The starting design was a 93-residue helical minibinder set against the regulatory protein Spx from Alphaproteobacteria. All structures and binding effects described here were computed, and none was measured.

Target sequence: MTIHFYGISNCDTVKKSRKWLEAKGLDYTFHDFKKEGVDEGKLEAWIAAHGVGTVLNKRGTTYRKLSDAEKAQAEDRHGAVKLLVQHPSMIKRPVVEYRIATGEGTLVGFKEDEWSAAFS

Starting binder: DNRIIAKGLLKNFFTGLRKQFAIAAKNEPKYAKDYLGAKALAKEIYERAKGKNVTIDELWEILFEIKKKYPGVVVDVIEDMLDQLEEAIDASQ

Predicted structure:
Amino acid sequence: MTIHFYGISNCDTVKKSRKWLEAKGLDYTFHDFKKEGVDEGKLEAWIAAHGVGTVLNKRGTTYRKLSDAEKAQAEDRHGAVKLLVQHPSMIKRPVVEYRIATGEGTLVGFKEDEWSAAFS
Amino acid sequence: DNRIIAKGLLKNFFTGLRKQFAIAAKNEPKYAKDYLGAKALAKEIYERAKGKNVTIDELWEILFEIKKKYPGVVVDVIEDMLDQLEEAIDASQ
């Protein structure tokens, strides 16, 4: 069983999601985007599985201050990867990669019903 | 976005933001001064904003001032709280 948790350690959503896993007795390895950097290959895989609209967080101040050209770039998979490398704060968090006895996959953002189904 | 943020949601947002800055200051002593400075500024911003009709665009512009003054780790806390706030606003519509 392997669980890899990606996020930024001082974010409330990340802390709540880590506590959720711990309450379920699930062990995981934490990866901080700001300390470890962001792997382009992983970003490409996450976007391929979930779509740019899920992985690229448009709700923050970083996205809102992008130029019109950058916002257009963000609509494209490869352009989104380049923007997310430059602006890790726009990566929707947490991201969880799992391989467990009942299955494997990737979760983007905390949704209790989805996480319960994945780890049930 | 000209939608007015419900006063309860705005209060909860700033209460939560200041709490997260306090927690972050304890967790990352290297940046404690930055987090606590941002916490104090967030308090001042809320005191000016409470009792007023604040739109989503106005809040984002106000928080951009904090973003300008502080390092990226402070911005990360703000971005997370804004994501949660906008989700709560969307759920209430």
């Amino acid at each position: 069983m392997t669980i890899h948790f990606y996020g930024i350690s001082n974010c409330d959503t990340v802390k709540k999601s880590r506590k959720w896993l711990e309450a379920k007795g699930l062990d995981y390895t934490f990866h901080d985007f700001k300390k470890e950097g962001v792997d382009e290959g992983k970003l490409e895989a996450w976007i391929a599985a979930h779509g740019v609209g899920t992985v690229l967080n448009k709700r923050g101040t970083t996205y809102r201050k992008l130029s019109d050209a950058e916002k257009a770039q963000a609509e494209d998979r490869h352009g989104a990867v380049k923007l997310l490398v430059q602006h890790p704060s726009m990566i929707k968090r947490p991201v969880v990669e799992y391989r467990i006895a009942t299955g494997e996959g990737t979760l983007v953002g905390f949704k209790e019903d989805e996480w319960s189904a994945a780890f049930s | 976005d000209n939608r007015i943020i419900a006063k309860g949601l705005l209060k909860n947002f700033f209460t939560g933001l200041r709490k997260q800055f306090a927690i972050a200051a304890k967790n990352e002593p290297k940046y404690a001064k930055d987090y606590l400075g941002a916490k104090a500024l967030a308090k001042e911003i809320y005191e000016r904003a409470k009792g007023k009709n604040v739109t989503i665009d106005e809040l984002w512009e106000i928080l951009f001032e904090i973003k300008k003054k502080y390092p990226g780790v402070v911005v990360d806390v703000i971005e997370d709280m804004l994501d949660q706030l906008e989700e709560a606003i969307d759920a209430s519509q």

Helix 4 of the binder formed the centre of the interface. Its Asp76 made a salt bridge with Spx Lys34, Glu79 hydrogen-bonded to Spx Thr61 and Thr62, and Asp80 and Gln84 engaged Spx Asp12 and Thr13. Further along, Asp83, Glu87 and Asp90 paired with Spx Arg59. On helix 3, Trp60 and Phe64 rested against the Spx segment from Arg59 to Lys65, while helices 1 and 2 reached Spx Asn10. Throughout, residues not labelled as Spx belong to the binder, and the template is the best design at the time of each trial.

## Trial 1: positions 79 and 82

Glu79 to Arg with Leu82 to Ile gave a poorer predicted binder than the start. The variant could not be placed reliably, leaving its contacts unknown. Glu79 had hydrogen-bonded to the backbone and side chains of Spx Thr61 and Thr62, and arginine probably could not replace it as an acceptor, although an effect of Ile82 was not excluded.

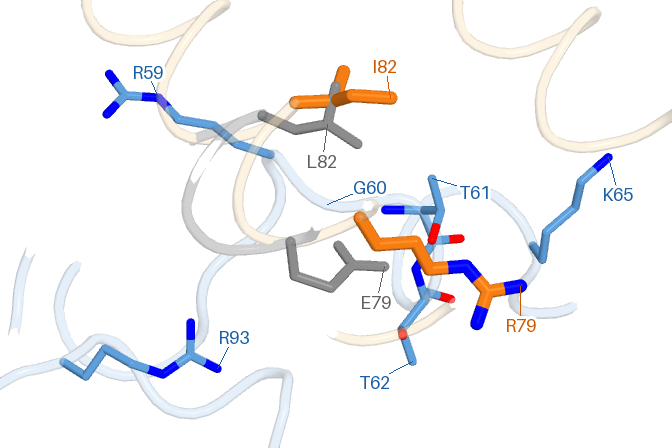
Glu79 to Arg and Leu82 to Ile are overlaid on the template pose near Spx Arg59, Thr61 and Thr62, with old side chains gray, new ones orange and target residues blue. These views use one predicted model apiece and draw its polar contacts as dashes; only those that persist from model to model count as bonds in the text.

## Trial 2: positions 74 and 79

With Val74 to Ser and Glu79 to Asp, predicted affinity increased greatly, and the variant became the template. Asp79 kept the bonds to Spx Thr61 and Thr62 and also bonded to Spx Ser89, as did Asp76. Ser74 only grazed Spx Asn10, where valine had made no lasting contact. The shorter acid may have seated the binder more closely, but neither substitution was tested alone.

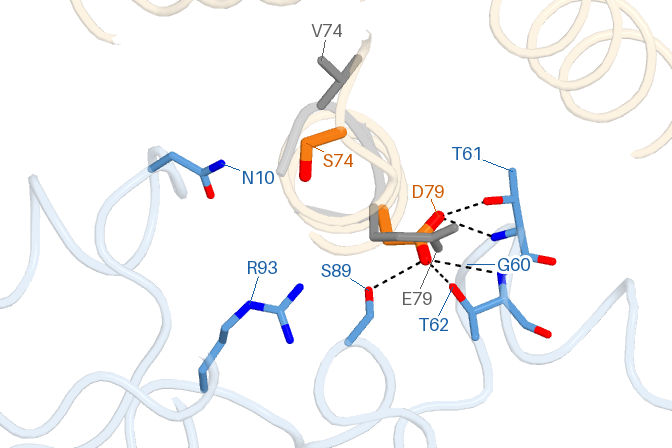
Glu79 to Asp and Val74 to Ser are shown with Spx Asn10, Thr61, Thr62 and Ser89.

## Trial 3: positions 23, 60 and 84

Ile23 to Asp, Trp60 to Asp and Gln84 to Asp were together predicted to be severely damaging. No dependable pose emerged. Ile23 had been peripheral, but Trp60 had lain against Spx Arg64, and Gln84 had bonded to Spx Asp12, Thr13 and Lys16. Lost aromatic packing and a new negative charge near Spx Asp12 were both plausible causes.

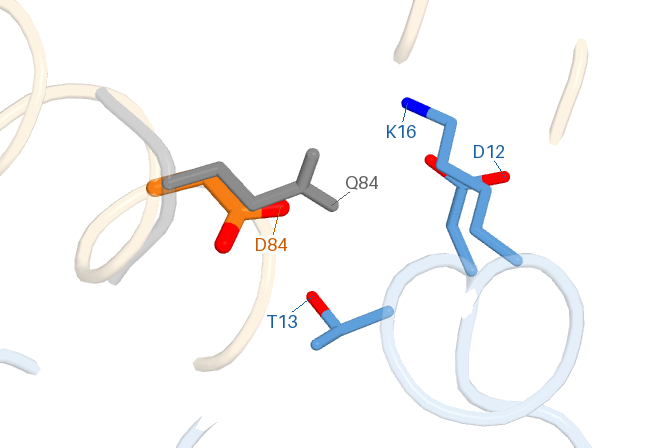
Gln84 to Asp is overlaid on the template pose beside Spx Asp12, Thr13 and Lys16.

## Trial 4: positions 63, 78 and 84

After Leu63 to Met, Ile78 to Met and Gln84 to Ser, the modelled interaction got weaker. The methionines made little or no target contact. Ser84 held Spx Thr13 but lost Spx Asp12 and Lys16, perhaps for lack of reach. The binder also shifted, moving Asp57 and Trp60 from Spx Arg64 to Spx Arg59.

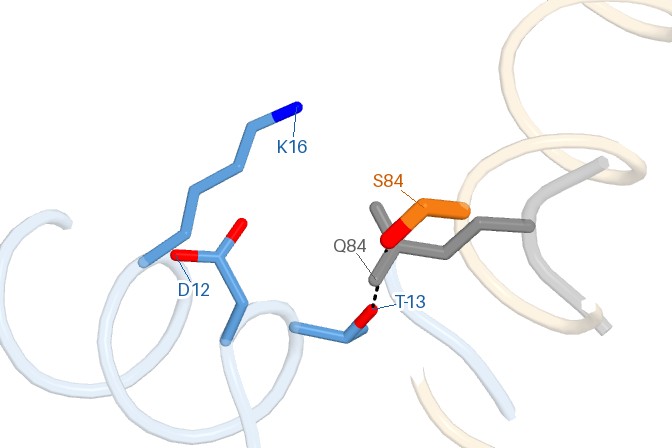
Gln84 to Ser is shown with Spx Asp12, Thr13 and Lys16.

## Trial 5: positions 20, 64 and 84

Combining Gln20 to Asn, Phe64 to Asp and Gln84 to Lys produced a much poorer predicted binder. Its position on the target was uncertain. Both glutamines had bonded to Spx Asp12, and Phe64 had covered Spx Thr61, Arg64 and Lys65. Although that patch is basic, a small acid may have been no substitute for a ring lying along its side chains.

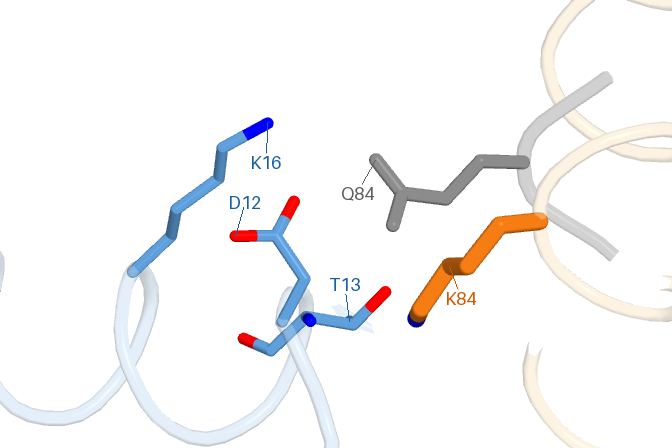
Gln84 to Lys is placed on the template pose near Spx Asp12, Thr13 and Lys16.

## Trial 6: positions 20, 64 and 84

Gln20 to Ser, Phe64 to His and Gln84 to His were jointly predicted to impair binding sharply. Again the complex had no reliable arrangement. Histidine kept a ring at position 64, but a smaller and more polar one, and the other substitutions may have disturbed the bonds around Spx Asp12.

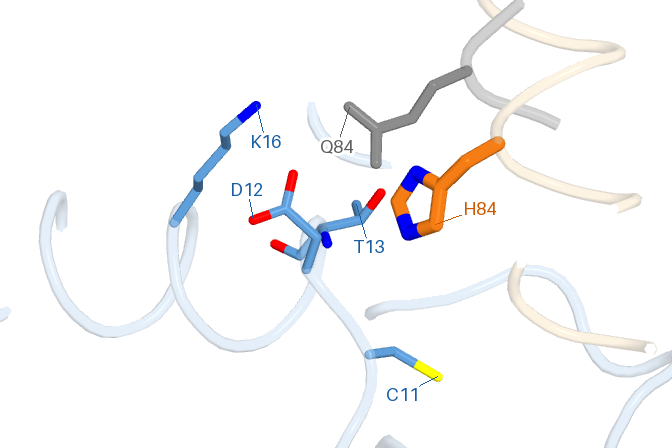
Gln84 to His is placed on the template pose near Spx Cys11, Asp12, Thr13 and Lys16.

## Trial 7: positions 80, 83 and 87

With Asp80 to Gln, Asp83 to Trp and Glu87 to Trp, predicted affinity decreased steeply. The new contacts could not be assigned with confidence. Asp80 had bonded to the backbone of Spx Asp12 and Thr13, Asp83 had paired with Spx Arg59 and Lys92, and Glu87 with Spx Lys92. Removing these acids while adding bulky rings probably spoiled both charge matching and fit.

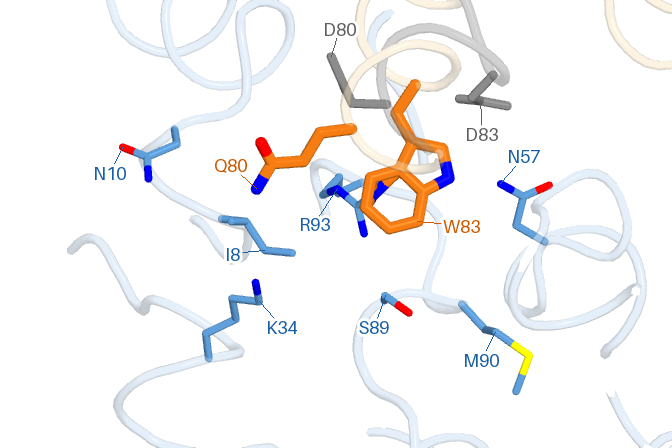
Asp83 to Trp and Asp80 to Gln are shown with Spx Ile8, Asn10, Lys34, Asn57 and Arg93.

## Trial 8: position 86

Glu86 to Phe was predicted to improve binding and was carried forward. Like the glutamate, Phe86 leaned on Spx Arg59. Trp60 meanwhile extended its packing to Spx Arg59, Gly60 and Thr61, while Asp83 stopped packing against that arginine. The gain may have come from better aromatic cover of this target loop.

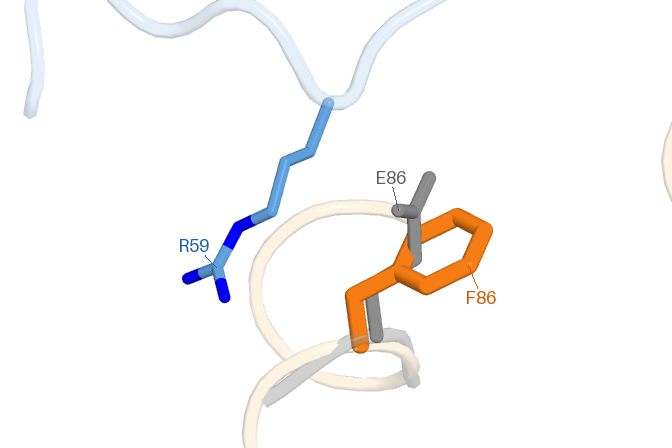
Glu86 to Phe is shown beside Spx Arg59.

## Trial 9: position 83

Asp83 to Leu was predicted to be tolerated, without a gain, so the template kept aspartate. Leucine gave up the salt bridges to Spx Arg59 and Lys92 but packed against both residues and Spx Asn57. Nonpolar contact apparently compensated, suggesting that charge was dispensable here.

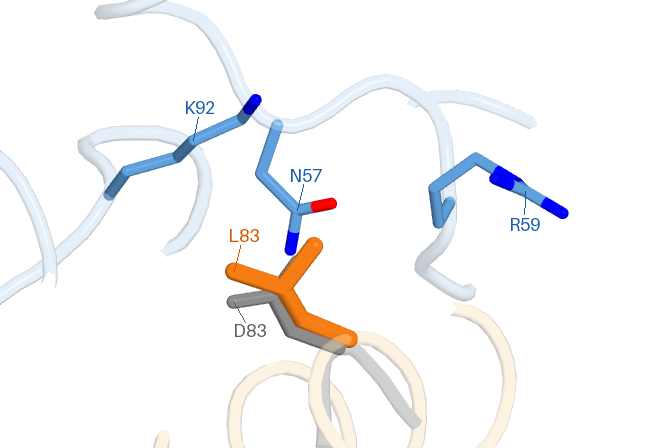
Asp83 to Leu is shown with Spx Asn57, Arg59 and Lys92.

## Trial 10: position 87

Glu87 to Asp left predicted affinity about the same and was not adopted. The shorter acid still formed salt bridges with Spx Arg59 and Lys92, whose long, flexible side chains presumably absorbed the difference in reach.

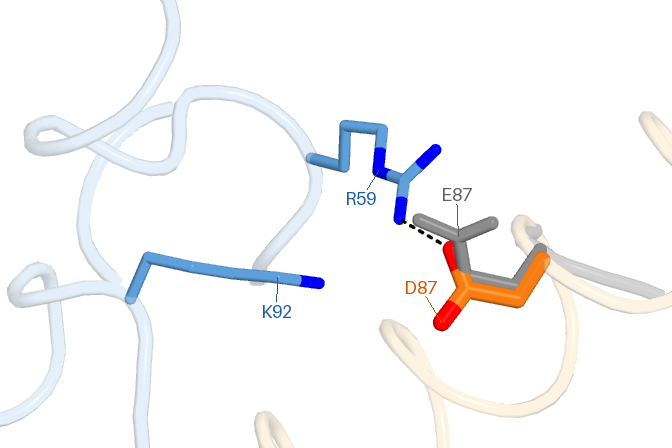
Glu87 to Asp is shown with Spx Arg59 and Lys92.

## Trial 11: position 27

Asn27 to Glu made the modelled interaction neither clearly stronger nor weaker, and the template stood. Asparagine had made no persistent contact, whereas glutamate paired with Spx Lys15 and Lys19. The added contacts did not explain the flat result, though exposed salt bridges often barely repay the cost of displacing water.

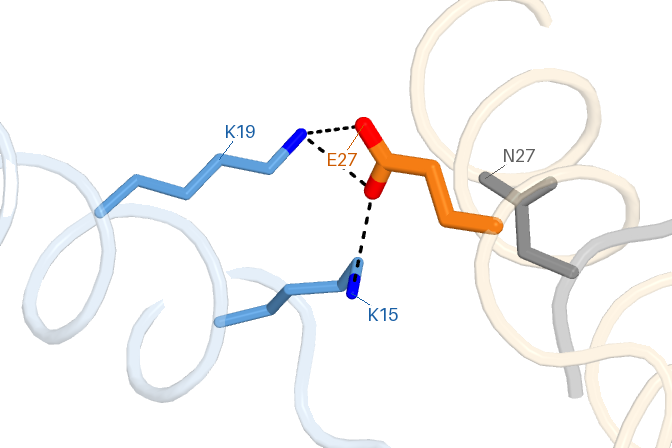
Asn27 to Glu is shown with Spx Lys15 and Lys19.

## Trial 12: position 76

Asp76 to Leu alone gave a far poorer predicted binder. Leucine packed against Spx Ile8, Lys34 and Ser89 and kept its backbone bond to Spx Arg93, but the salt bridge to Spx Lys34 and the hydrogen bond to Spx Ser89 vanished. Gln84 also lost its bonds to Spx Asp12 and Lys16. The site appeared to need polar partners that packing could not replace.

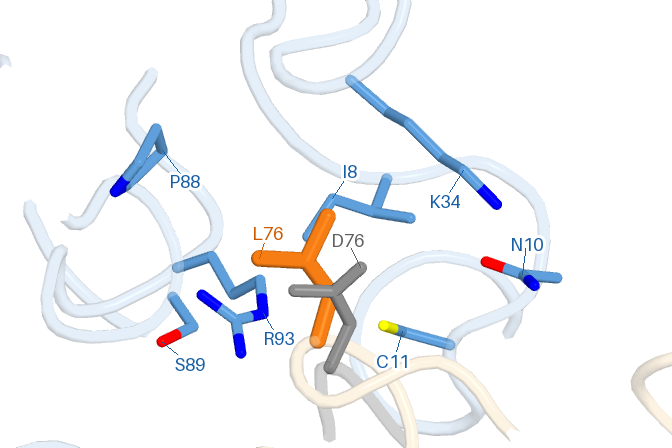
Asp76 to Leu is shown among Spx Ile8, Lys34, Ser89 and Arg93.

## Trial 13: positions 60, 76 and 83

Trp60 to Glu, Asp76 to Arg and Asp83 to Ser were predicted to be highly damaging as a set. The variant found no well-defined pose. It lacked the ring that had spanned Spx Arg59, Gly60, Thr61 and Arg64, and it carried a positive charge where Asp76 had met Spx Lys34. Either change could have accounted for the loss.

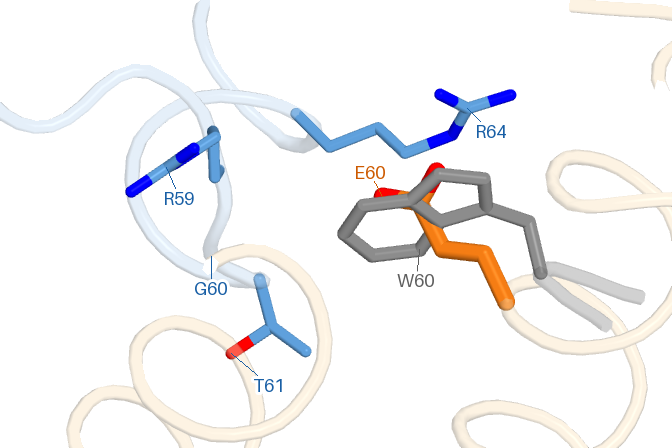
Trp60 to Glu is overlaid on the template pose by Spx Arg59, Gly60, Thr61 and Arg64.

## Trial 14: positions 82, 83 and 90

Leu82 to Ser, Asp83 to Thr and Asp90 to Glu yielded a better predicted binder, which became the template. Ser82 exchanged packing against Spx Gly60 for a hydrogen bond to the backbone of Spx Arg59. Thr83 lost the aspartate's salt bridges but bonded to Spx Asn57 and packed against Spx Arg59, as Phe86 no longer did. Glu90 retained the salt bridge to that arginine. The new hydrogen bonds may have helped, but no substitution could be credited individually.

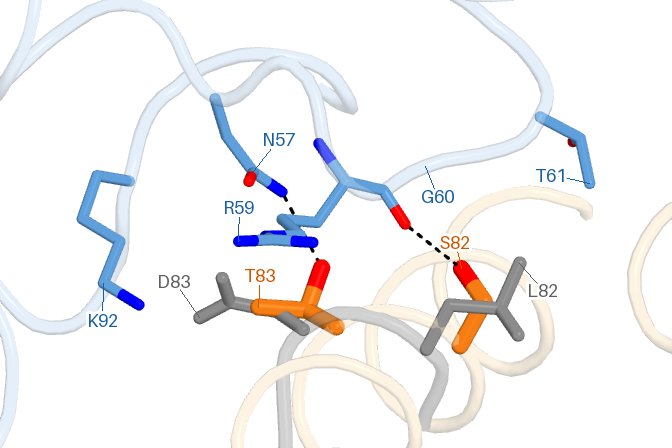
Asp83 to Thr and Leu82 to Ser are shown with Spx Asn57, Arg59, Gly60 and Lys92.

## Trial 15: positions 60, 82 and 87

Following Trp60 to Tyr, Ser82 to Leu and Glu87 to Asp, the modelled interaction got much weaker. Tyr60 bonded to the backbone of Spx Arg59 but packed only against Spx Arg64, and Leu82 forfeited the serine's hydrogen bond. Asp87 still paired with Spx Lys92 and had been tolerated earlier, which made positions 60 and 82 the likelier causes.

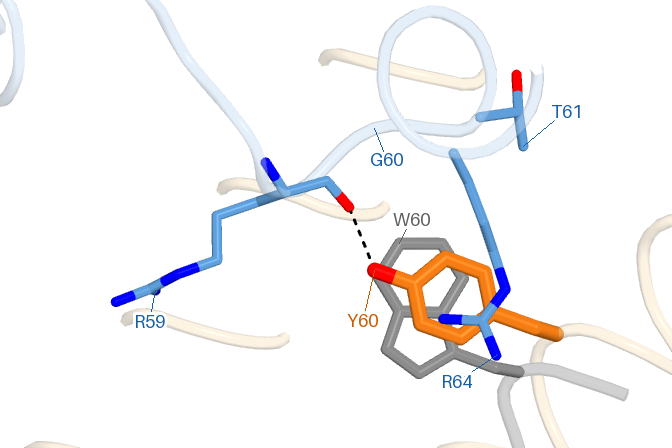
Trp60 to Tyr is shown with Spx Arg59, Gly60, Thr61 and Arg64.

## Trial 16: positions 57, 84 and 87

Asp57 to Ser, Gln84 to Phe and Glu87 to Arg together decreased predicted affinity. The binder sat differently, with neither Ser57 nor Phe84 in sustained contact and Arg87 against Spx Asn10. Losing the Gln84 hydrogen bonds and reversing the charge that had faced Spx Lys92 may have disfavored the earlier arrangement.

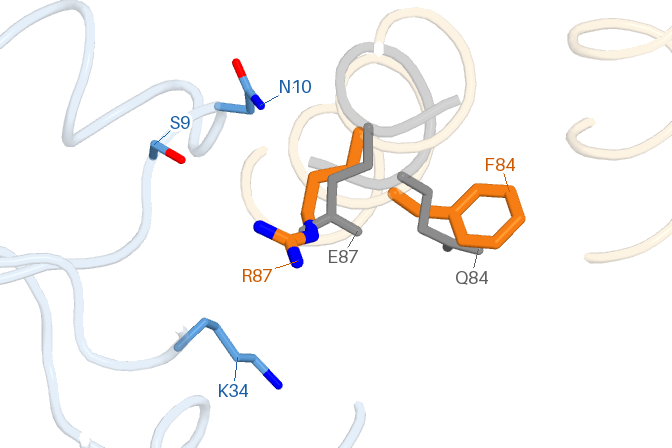
Glu87 to Arg and Gln84 to Phe are shown near Spx Ser9, Asn10 and Lys34, with the template overlaid on the variant's pose.

## Trial 17: positions 30, 60 and 83

Lys30 to Glu, Trp60 to Tyr and Thr83 to Glu were predicted to impair binding greatly. Position 30 stayed clear of the target, but the pose changed. Tyr60 retained none of the tryptophan's packing, and Glu83 met Spx Ile8, Lys34 and Ser89 instead of Spx Asn57 and Arg59. The smaller ring, the longer acid or both may have loosened the hold on the Spx Arg59 loop.

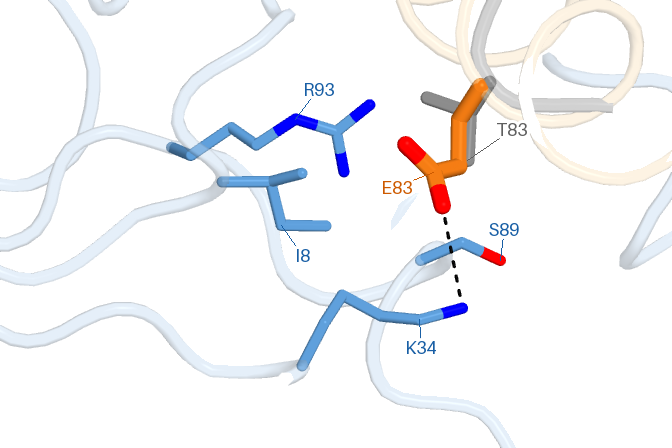
Thr83 to Glu is shown near Spx Ile8, Lys34, Ser89 and Arg93, with the template overlaid on the variant's pose.

## The final design

The variant from trial 14 was the best overall and a far better predicted binder than the start. It carried Val74 to Ser, Glu79 to Asp, Leu82 to Ser, Asp83 to Thr, Glu86 to Phe and Asp90 to Glu.

Final binder: DNRIIAKGLLKNFFTGLRKQFAIAAKNEPKYAKDYLGAKALAKEIYERAKGKNVTIDELWEILFEIKKKYPGVSVDVIDDMSTQLFEAIEASQ

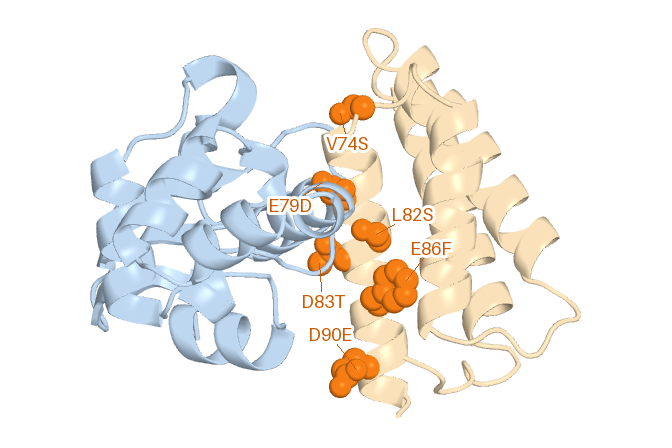
The final complex is shown with Spx pale blue, the binder pale orange and the side chains that differ from the start as orange spheres.

## What the predictions favored

The predictions favored a polar, largely acidic face on helix 4. The clearest case was Asp76, facing Spx Lys34 and Ser89. The best design also placed Asp79 against Spx Thr61 and Thr62, and Asp80 and Gln84 against Spx Asp12 and Thr13. Beside them, the large rings of Trp60 and Phe64 covered the Spx segment from Arg59 to Lys65. Apart from Asp76, these preferences were inferred from combined substitutions.

Around Spx Arg59 there was more latitude. Small hydroxyl side chains at 82 and 83 were favored together with Glu90, although position 83 also accepted aspartate or leucine. Phenylalanine was predicted to be advantageous over glutamate at 86, and either acid served at 87. Extra salt bridges from position 27 brought no clear predicted benefit.

The predictions argued against leucine at 76 and, less directly, against arginine at 76, 79 or 87, tryptophans at 83 and 87, smaller or acidic replacements for Trp60 and Phe64, and giving up Asp80 or Gln84.